Sequence edits in a minibinder against a cyclic diguanosine monophosphate-binding protein

The target is a cyclic diguanosine monophosphate-binding protein from Pseudomonadota.

Target sequence: MAVNKRVHSMTDSPADRRRFKRIAFDAKTDLKQGDQTWKVQLVDISLKGLLIERPDPWNGDQAQPFEVDIILSNDAYVKMDVKITHDNNRQLGFVCRHIGLESISHLKRLVVLNLGDPEELDRELAALIELQG

Starting binder sequence: QEEEEDFYFYFDEEEDGEFVFSFFPRREYAGSPEARRLQRRFATVLRKFLRGDPEFETPRDVRREFRKLRREYRQ

Predicted complex (target, then binder):
Amino acid sequence: MAVNKRVHSMTDSPADRRRFKRIAFDAKTDLKQGDQTWKVQLVDISLKGLLIERPDPWNGDQAQPFEVDIILSNDAYVKMDVKITHDNNRQLGFVCRHIGLESISHLKRLVVLNLGDPEELDRELAALIELQG
Amino acid sequence: QEEEEDFYFYFDEEEDGEFVFSFFPRREYAGSPEARRLQRRFATVLRKFLRGDPEFETPRDVRREFRKLRREYRQ
Repeated sequence: MAVNKRVHSMTDSPADRRRFKRIAFDAKTDLKQGDQTWKVQLVDISLKGLLIERPDPWNGDQAQPFEVDIILSNDAYVKMDVKITHDNNRQLGFVCRHIGLESISHLKRLVVLNLGDPEELDRELAALIELQG
Repeated sequence: QEEEEDFYFYFDEEEDGEFVFSFFPRREYAGSPEARRLQRRFATVLRKFLRGDPEFETPRDVRREFRKLRREYRQ
């Protein structure tokens, strides 16, 4: 299967403020709230949050938190508690509120598997350490 | 306000022994300088883990070090 994986993306735009650049991937992703579950398309993910395509139909309570489950393999999950930060262009953006240590370890694997730069996660964490000051 | 992109992070152990990484808007977190230093040490260990440092190959290695650092800090 020869996908379009070596075509260069546009990353030199002056308006691109991507501290947390991410590559889309096709992992099964569930968005949950209370007893509701939506199967969603993940657009990107980082330690700070994620972006999904808004489900259709969509009736989530955007004032309340959600849980995200991303299934990578039989024994690799990323679980996050998140809150919506924006809803536009048929996409929902979330900020991470809580993520466990094992999910962080699997997130690194996600970035590598989707042709992401593994050093990007390192730079992200280095930046967070500096803010801790 | 709407450009509040920077978050303070905090690692803590939950009641079941799981370490959880939490994000707070930077303005809301005002822990002591000593507590912030401990959090930076936690984050440094996490960074080594994410970089593939042989000393920290698994989440269990990281949790062990977190508990050690916390114990030393309280001494």

All structures here are computed, and every effect on binding is a prediction drawn from them rather than a measurement.

Trial 1 makes the edit T44E in the first helix of the starting binder, the initial reference, where Thr44 only grazes target Ile129. The variant is a better predicted binder and becomes the reference. Glu44 touches Ile129 just as lightly, so the contacts do not explain the gain, although glutamate does generally suit a helix better than threonine.

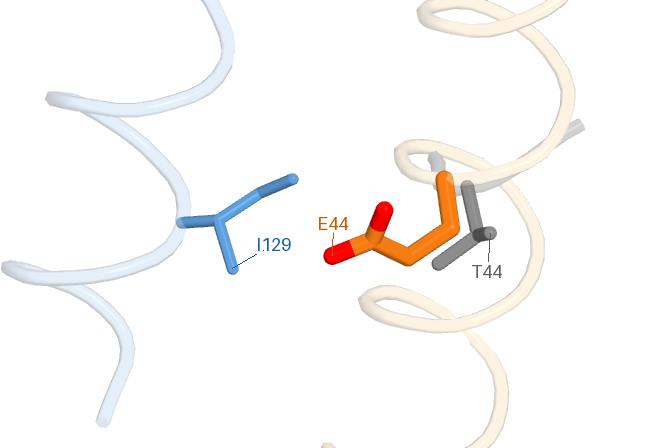
T44E is shown beside target Ile129, with the old side chain gray, the new one orange and target residues blue, as in all the close-ups. Throughout, dashed lines are the polar contacts of just the one model drawn; the text follows the consensus of the predictions, so the two can differ.

Trial 2 combines F21Y and F49Y. In the binder's second strand, Phe21 lies against target Leu47, Ile99, Ile104 and Leu128 and pairs its backbone with Ile99. In the first helix, Phe49 meets target Ser105, and its backbone hydrogen-bonds to Lys108. A far poorer predicted binder results, and the reference stands. The variant cannot be placed reliably on the target. A hydroxyl may be costly in the nonpolar surroundings of position 21, but the edits are not tested separately.

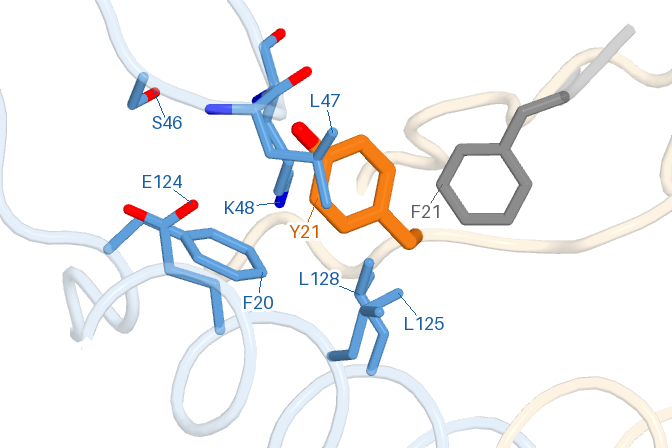
F21Y, with the variant laid onto the earlier design's pose, is shown with target Phe20, Ser46, Leu47, Lys48, Glu124, Leu125 and Leu128.

In trial 3, L46V shortens a first-helix residue that rests on target Ile104 and Leu125. This variant is a much poorer predicted binder and is dropped. Its position on the target is uncertain. Valine probably falls short of the hydrophobic surface that leucine reaches, and its branching near the backbone is less suited to a helix.

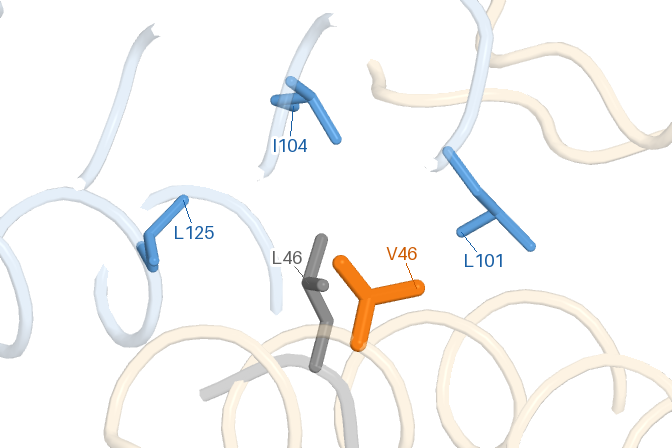
L46V is shown with target Leu101, Ile104 and Leu125.

Trial 4 pairs E4L with Y8F. Binder Glu4, in the N-terminal loop, has no lasting contact with the target, while Tyr8, in the first strand, leans on target Gln132. Together the edits give a better predicted binder, and both enter the reference. Leu4 also stays free of the target, and Phe8 keeps the Gln132 contact, so the hydroxyl appears dispensable. Elsewhere, binder Glu18 gains a contact with target Gly100, and binder Leu50 with target Asp122. These small shifts do not show which edit helps.

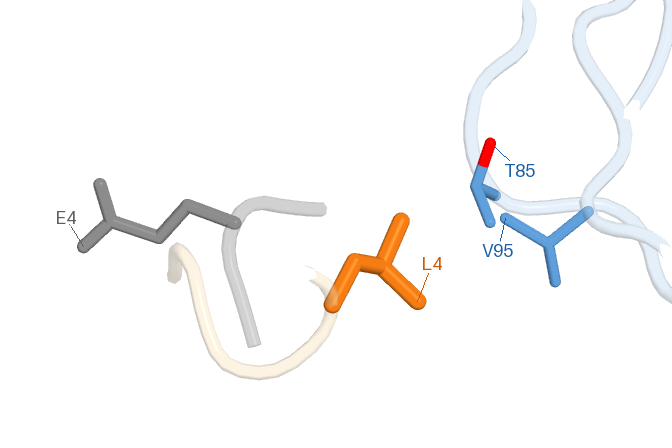
E4L, with the old binder laid onto the new pose, is shown with target Thr85 and Val95.

Trial 5 introduces V20A, F23M and R47M. In the binder's second strand, Val20 touches target His98, and Phe23 fits against target Leu47, Lys48, Cys96 and Leu128 while pairing its backbone with Arg97. Binder Arg47, in the first helix, forms a salt bridge with target Asp122 and lies along Leu125, Ala126 and Ile129. The result is a far poorer predicted binder, and no edit is kept. Ala20 merely brushes target Ile99 and Gly100, Met23 retains only Cys96 and the backbone pairing, and Met47 keeps Leu125 and Ile129 without the salt bridge. Lost nonpolar contact and lost charge pairing could both contribute.

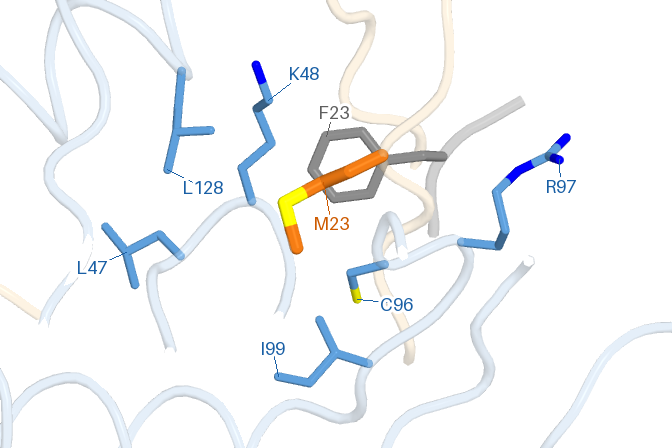
F23M is shown with target Leu47, Lys48, Cys96, Arg97, Ile99 and Leu128.

Trial 6 tests F21W alone. In the current reference, Phe21 contacts target Ile99 and Ile104 and shares a backbone hydrogen bond with Ile99. Tryptophan makes a much poorer predicted binder, so phenylalanine stays. Trp21 keeps that bond and the Ile104 contact, but its side chain trades Ile99 for Leu128. Nearby, binder Phe19 loses its backbone bond to target Leu101, and binder Val20 leaves target His98. The larger ring seems to pry the binder's strand away from the target.

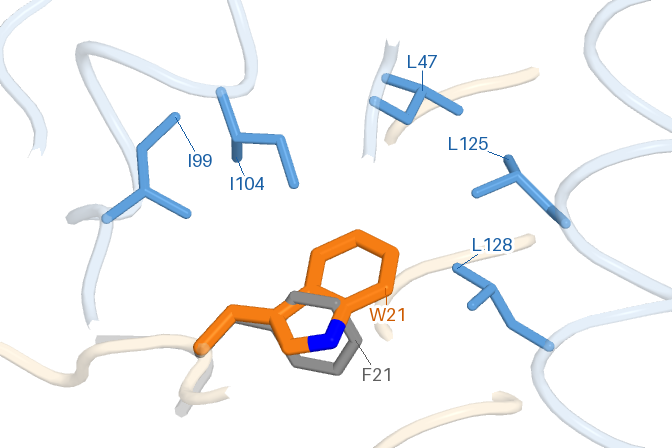
F21W is shown with target Leu47, Ile99, Ile104, Leu125 and Leu128.

Trial 7 applies R47I and R51L to the first helix. Both arginines form salt bridges with target Asp122, and Arg47 also runs along Leu125, Ala126 and Ile129. The double variant is a far poorer predicted binder and is set aside. Ile47 touches target Leu125, Leu128 and Ile129, and Leu51 touches Leu125, but both salt bridges are gone. Nonpolar contact apparently cannot make up for leaving Asp122 without these positive partners.

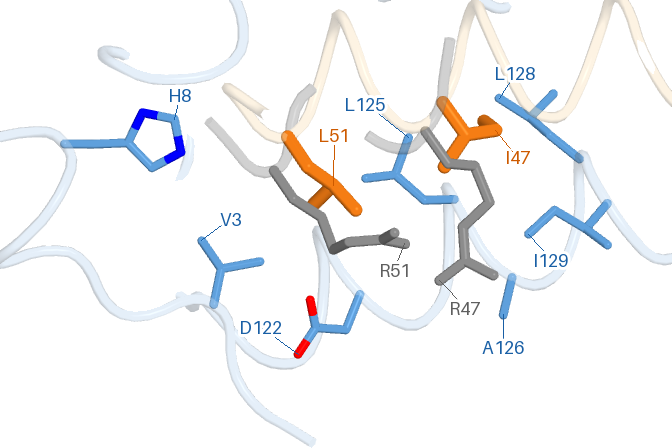
R47I and R51L are shown with target Val3, His8, Asp122, Leu125, Ala126, Leu128 and Ile129.

The edits in trial 8 are F19Y and A43S. Binder Phe19, in the second strand, bonds backbone to backbone with target Leu101, and binder Ala43, in the first helix, sits against target Ile129. They yield a much poorer predicted binder, leaving the reference unchanged. No dependable arrangement of the complex emerges. Each edit adds a hydroxyl near a hydrophobic target residue, which may be unfavorable, though either could be responsible.

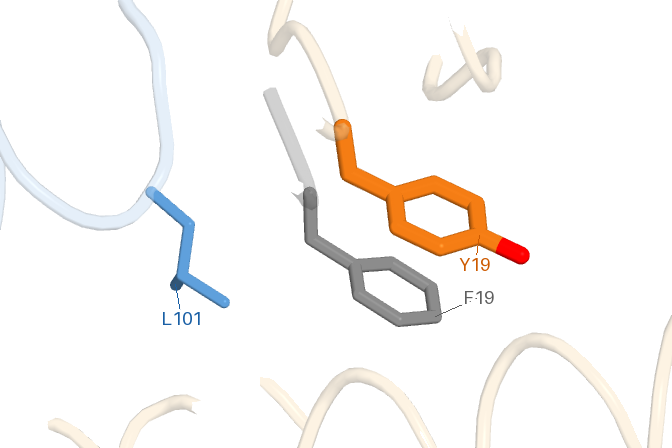
F19Y is shown with target Leu101.

In trial 9, F23P replaces the ring that contacts target Leu47, Lys48, Cys96 and Leu128, at a position whose backbone pairs with Arg97. With proline the design is a far poorer predicted binder, and the edit is discarded. The binder adopts a different pose, in which Pro23 has no persistent hold on the target. Proline lacks both the aromatic ring and a backbone amide hydrogen, so it probably undoes side-chain packing and strand pairing at once.

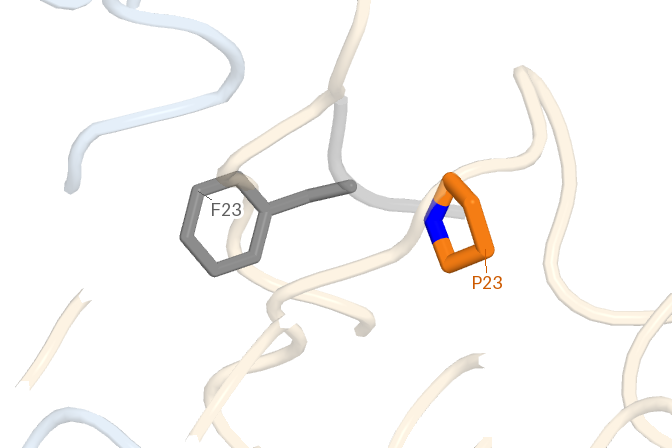
F23P is shown with the old binder laid onto the new pose, and no target residue is near enough to be drawn.

Trial 10 makes R47A alone, trimming the side chain that pairs with target Asp122 and covers Leu125, Ala126 and Ile129. The variant is a poorer predicted binder, and arginine is retained. Ala47 only skims Leu125 and Ile129 and forms no salt bridge, suggesting that arginine contributes through its charge, its long stem or both. The drop is smaller than in trials 5 and 7, where other edits accompany the loss of Arg47.

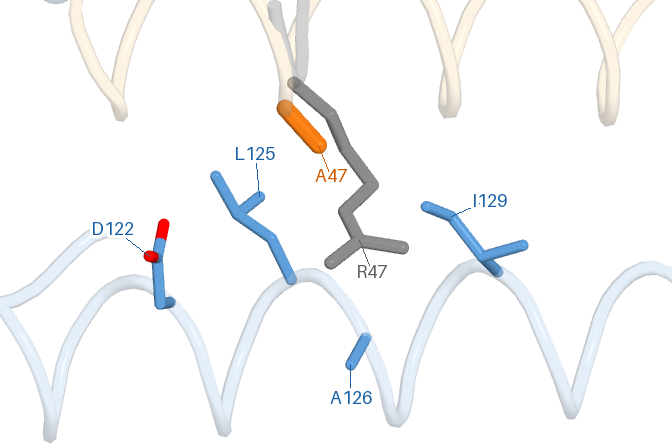
R47A is shown with target Asp122, Leu125, Ala126 and Ile129.

Trial 11 makes L4I in the N-terminal loop, where Leu4 has no consistent target contact. The variant is about as good a predicted binder as the reference, which keeps leucine. Ile4 does reach target Lys48, Leu128 and Leu131, but contacts made by a presumably flexible terminus may be worth little.

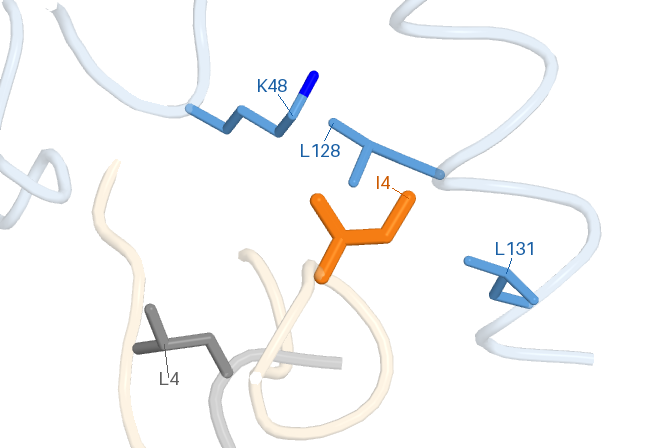
L4I, with the old binder laid onto the new pose, is shown with target Lys48, Leu128 and Leu131.

Trial 12 brings together E2F, F21L and P59L. Binder Glu2, in the N-terminal loop, makes no stable target contact. Phe21 meets target Ile99 and Ile104, and Pro59, in the binder's second helix, meets target Leu101 and Glu102. The combination is a better predicted binder, and all three edits pass into the reference. Phe2 remains away from the target. Leu21 keeps the earlier contacts, including the backbone bond to Ile99, and also touches target Leu47, while Leu59 extends its reach to target Ser105. Binder Phe19 now also rests against target Leu101, although a few other contacts lapse. A closer hydrophobic fit at 21 or 59 is plausible, but no edit can be credited alone.

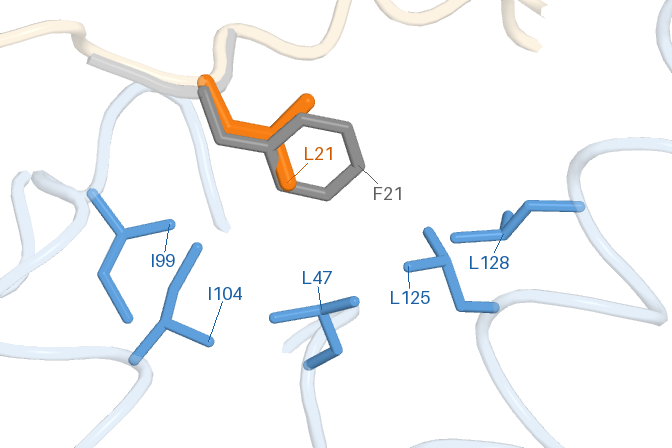
F21L is shown with target Leu47, Ile99, Ile104, Leu125 and Leu128.

In trial 13, R63L replaces a second-helix arginine that forms a salt bridge with target Glu102. This single edit gives a far poorer predicted binder and is not adopted. The model no longer settles on a trustworthy pose. Leucine cannot pair with a carboxylate, so the salt bridge is likely an important anchor for this helix.

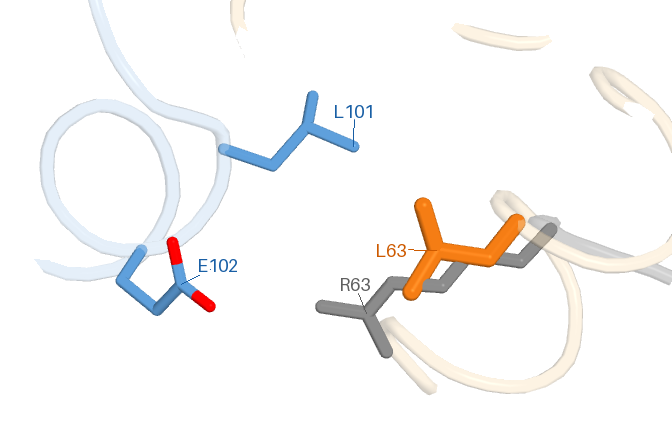
R63L is shown with target Leu101 and Glu102.

Trial 14 combines L21V and L59V. Binder Leu21 contacts target Leu47, Ile99 and Ile104, and binder Leu59 contacts target Leu101, Glu102 and Ser105. The pair makes a much poorer predicted binder, so both leucines remain. Val21 keeps only its backbone bond to Ile99, and Val59 no longer reaches Ser105. Valine appears too short, most visibly at 21, though the two effects cannot be separated.

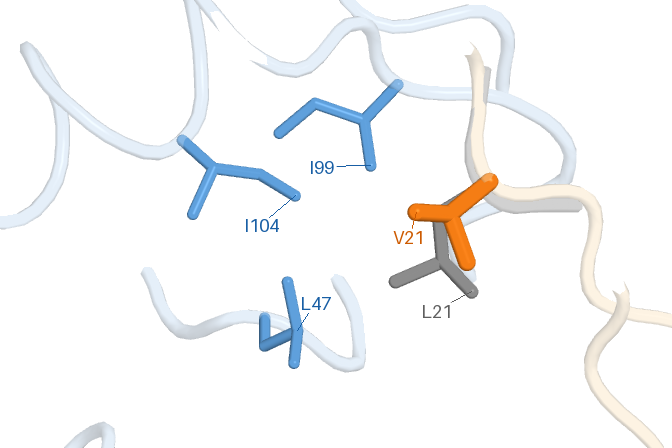
L21V is shown with target Leu47, Ile99 and Ile104.

Trial 15 introduces F8L, F9M and A43Q. In the binder's first strand, Phe8 touches target Gln132, while Phe9 lies against Leu128, Ile129 and Gln132 and hydrogen-bonds to Gln132 through its backbone. Binder Ala43 sits against target Leu125 and Ile129. A far poorer predicted binder emerges, and the reference holds. The pose changes: Leu8 moves to target His98, Met9 pairs with target Ile99 and touches His98, Gly100, Leu101 and Ile104, and Gln43 loses touch with the target. Removing the rings, or crowding the snug alanine site, may dislodge the binder from the target's C-terminal helix.

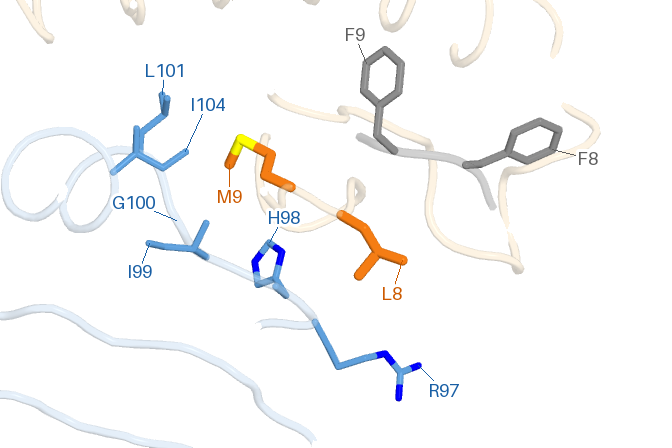
F9M and F8L, with the old binder laid onto the new pose, are shown with target Arg97, His98, Ile99, Gly100, Leu101 and Ile104.

Trial 16 makes E3L, E44D and L59F. Binder Glu3, in the N-terminal loop, has no regular target contact, Glu44 now rests on target Ile129, and Leu59 touches target Leu101, Glu102 and Ser105. This variant is a much poorer predicted binder and is not carried forward. Its placement is too uncertain to assign contacts. Aspartate may weaken the first helix, or phenylalanine may be too bulky at 59, but the cause is unresolved.

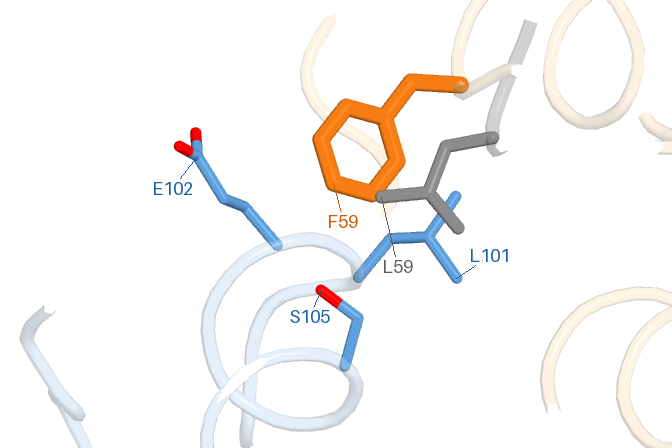
L59F is shown with target Leu101, Glu102 and Ser105.

The best design overall is the reference from trial 12, carrying E2F, E4L, Y8F, F21L, T44E and P59L. It is a far better predicted binder than the starting design, and its interface is modeled with confidence.

Final binder sequence: QFELEDFFFYFDEEEDGEFVLSFFPRREYAGSPEARRLQRRFAEVLRKFLRGDPEFETLRDVRREFRKLRREYRQ

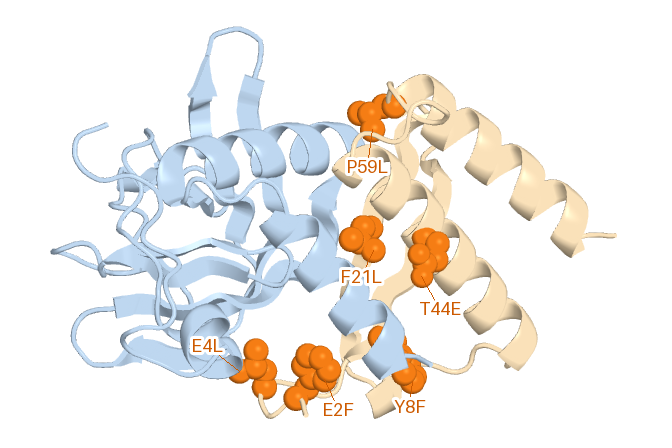
The whole final complex is shown with the target pale blue, the binder pale orange and the side chains that differ from the start as orange spheres.

Against this target, the predictions favor a binder strand whose backbone at positions 19, 21 and 23 pairs with target Leu101, Ile99 and Arg97, supported by well-fitted hydrophobic side chains. Leucine or phenylalanine suits position 21, facing target Ile99 and Ile104, and phenylalanine suits 23, facing target Leu47, Cys96 and Leu128. Leucine is preferred at 46, against target Ile104 and Leu125. Around this core, the predictions favor arginines at 47 and 51 for target Asp122 and at 63 for target Glu102, along with glutamate over threonine at 44. Evidence from combined edits also supports phenylalanine at 8, 9, 19 and 49, alanine at 43 and leucine at 59.

The predictions disfavor tryptophan at 21, proline at 23, valine at 46 and uncharged replacements for the salt-bridging arginines. With less certainty, they also disfavor valine at 21 or 59 and added polar groups at 19, 21, 43 or 49. Extra contacts from the N-terminal loop do not by themselves improve predicted binding.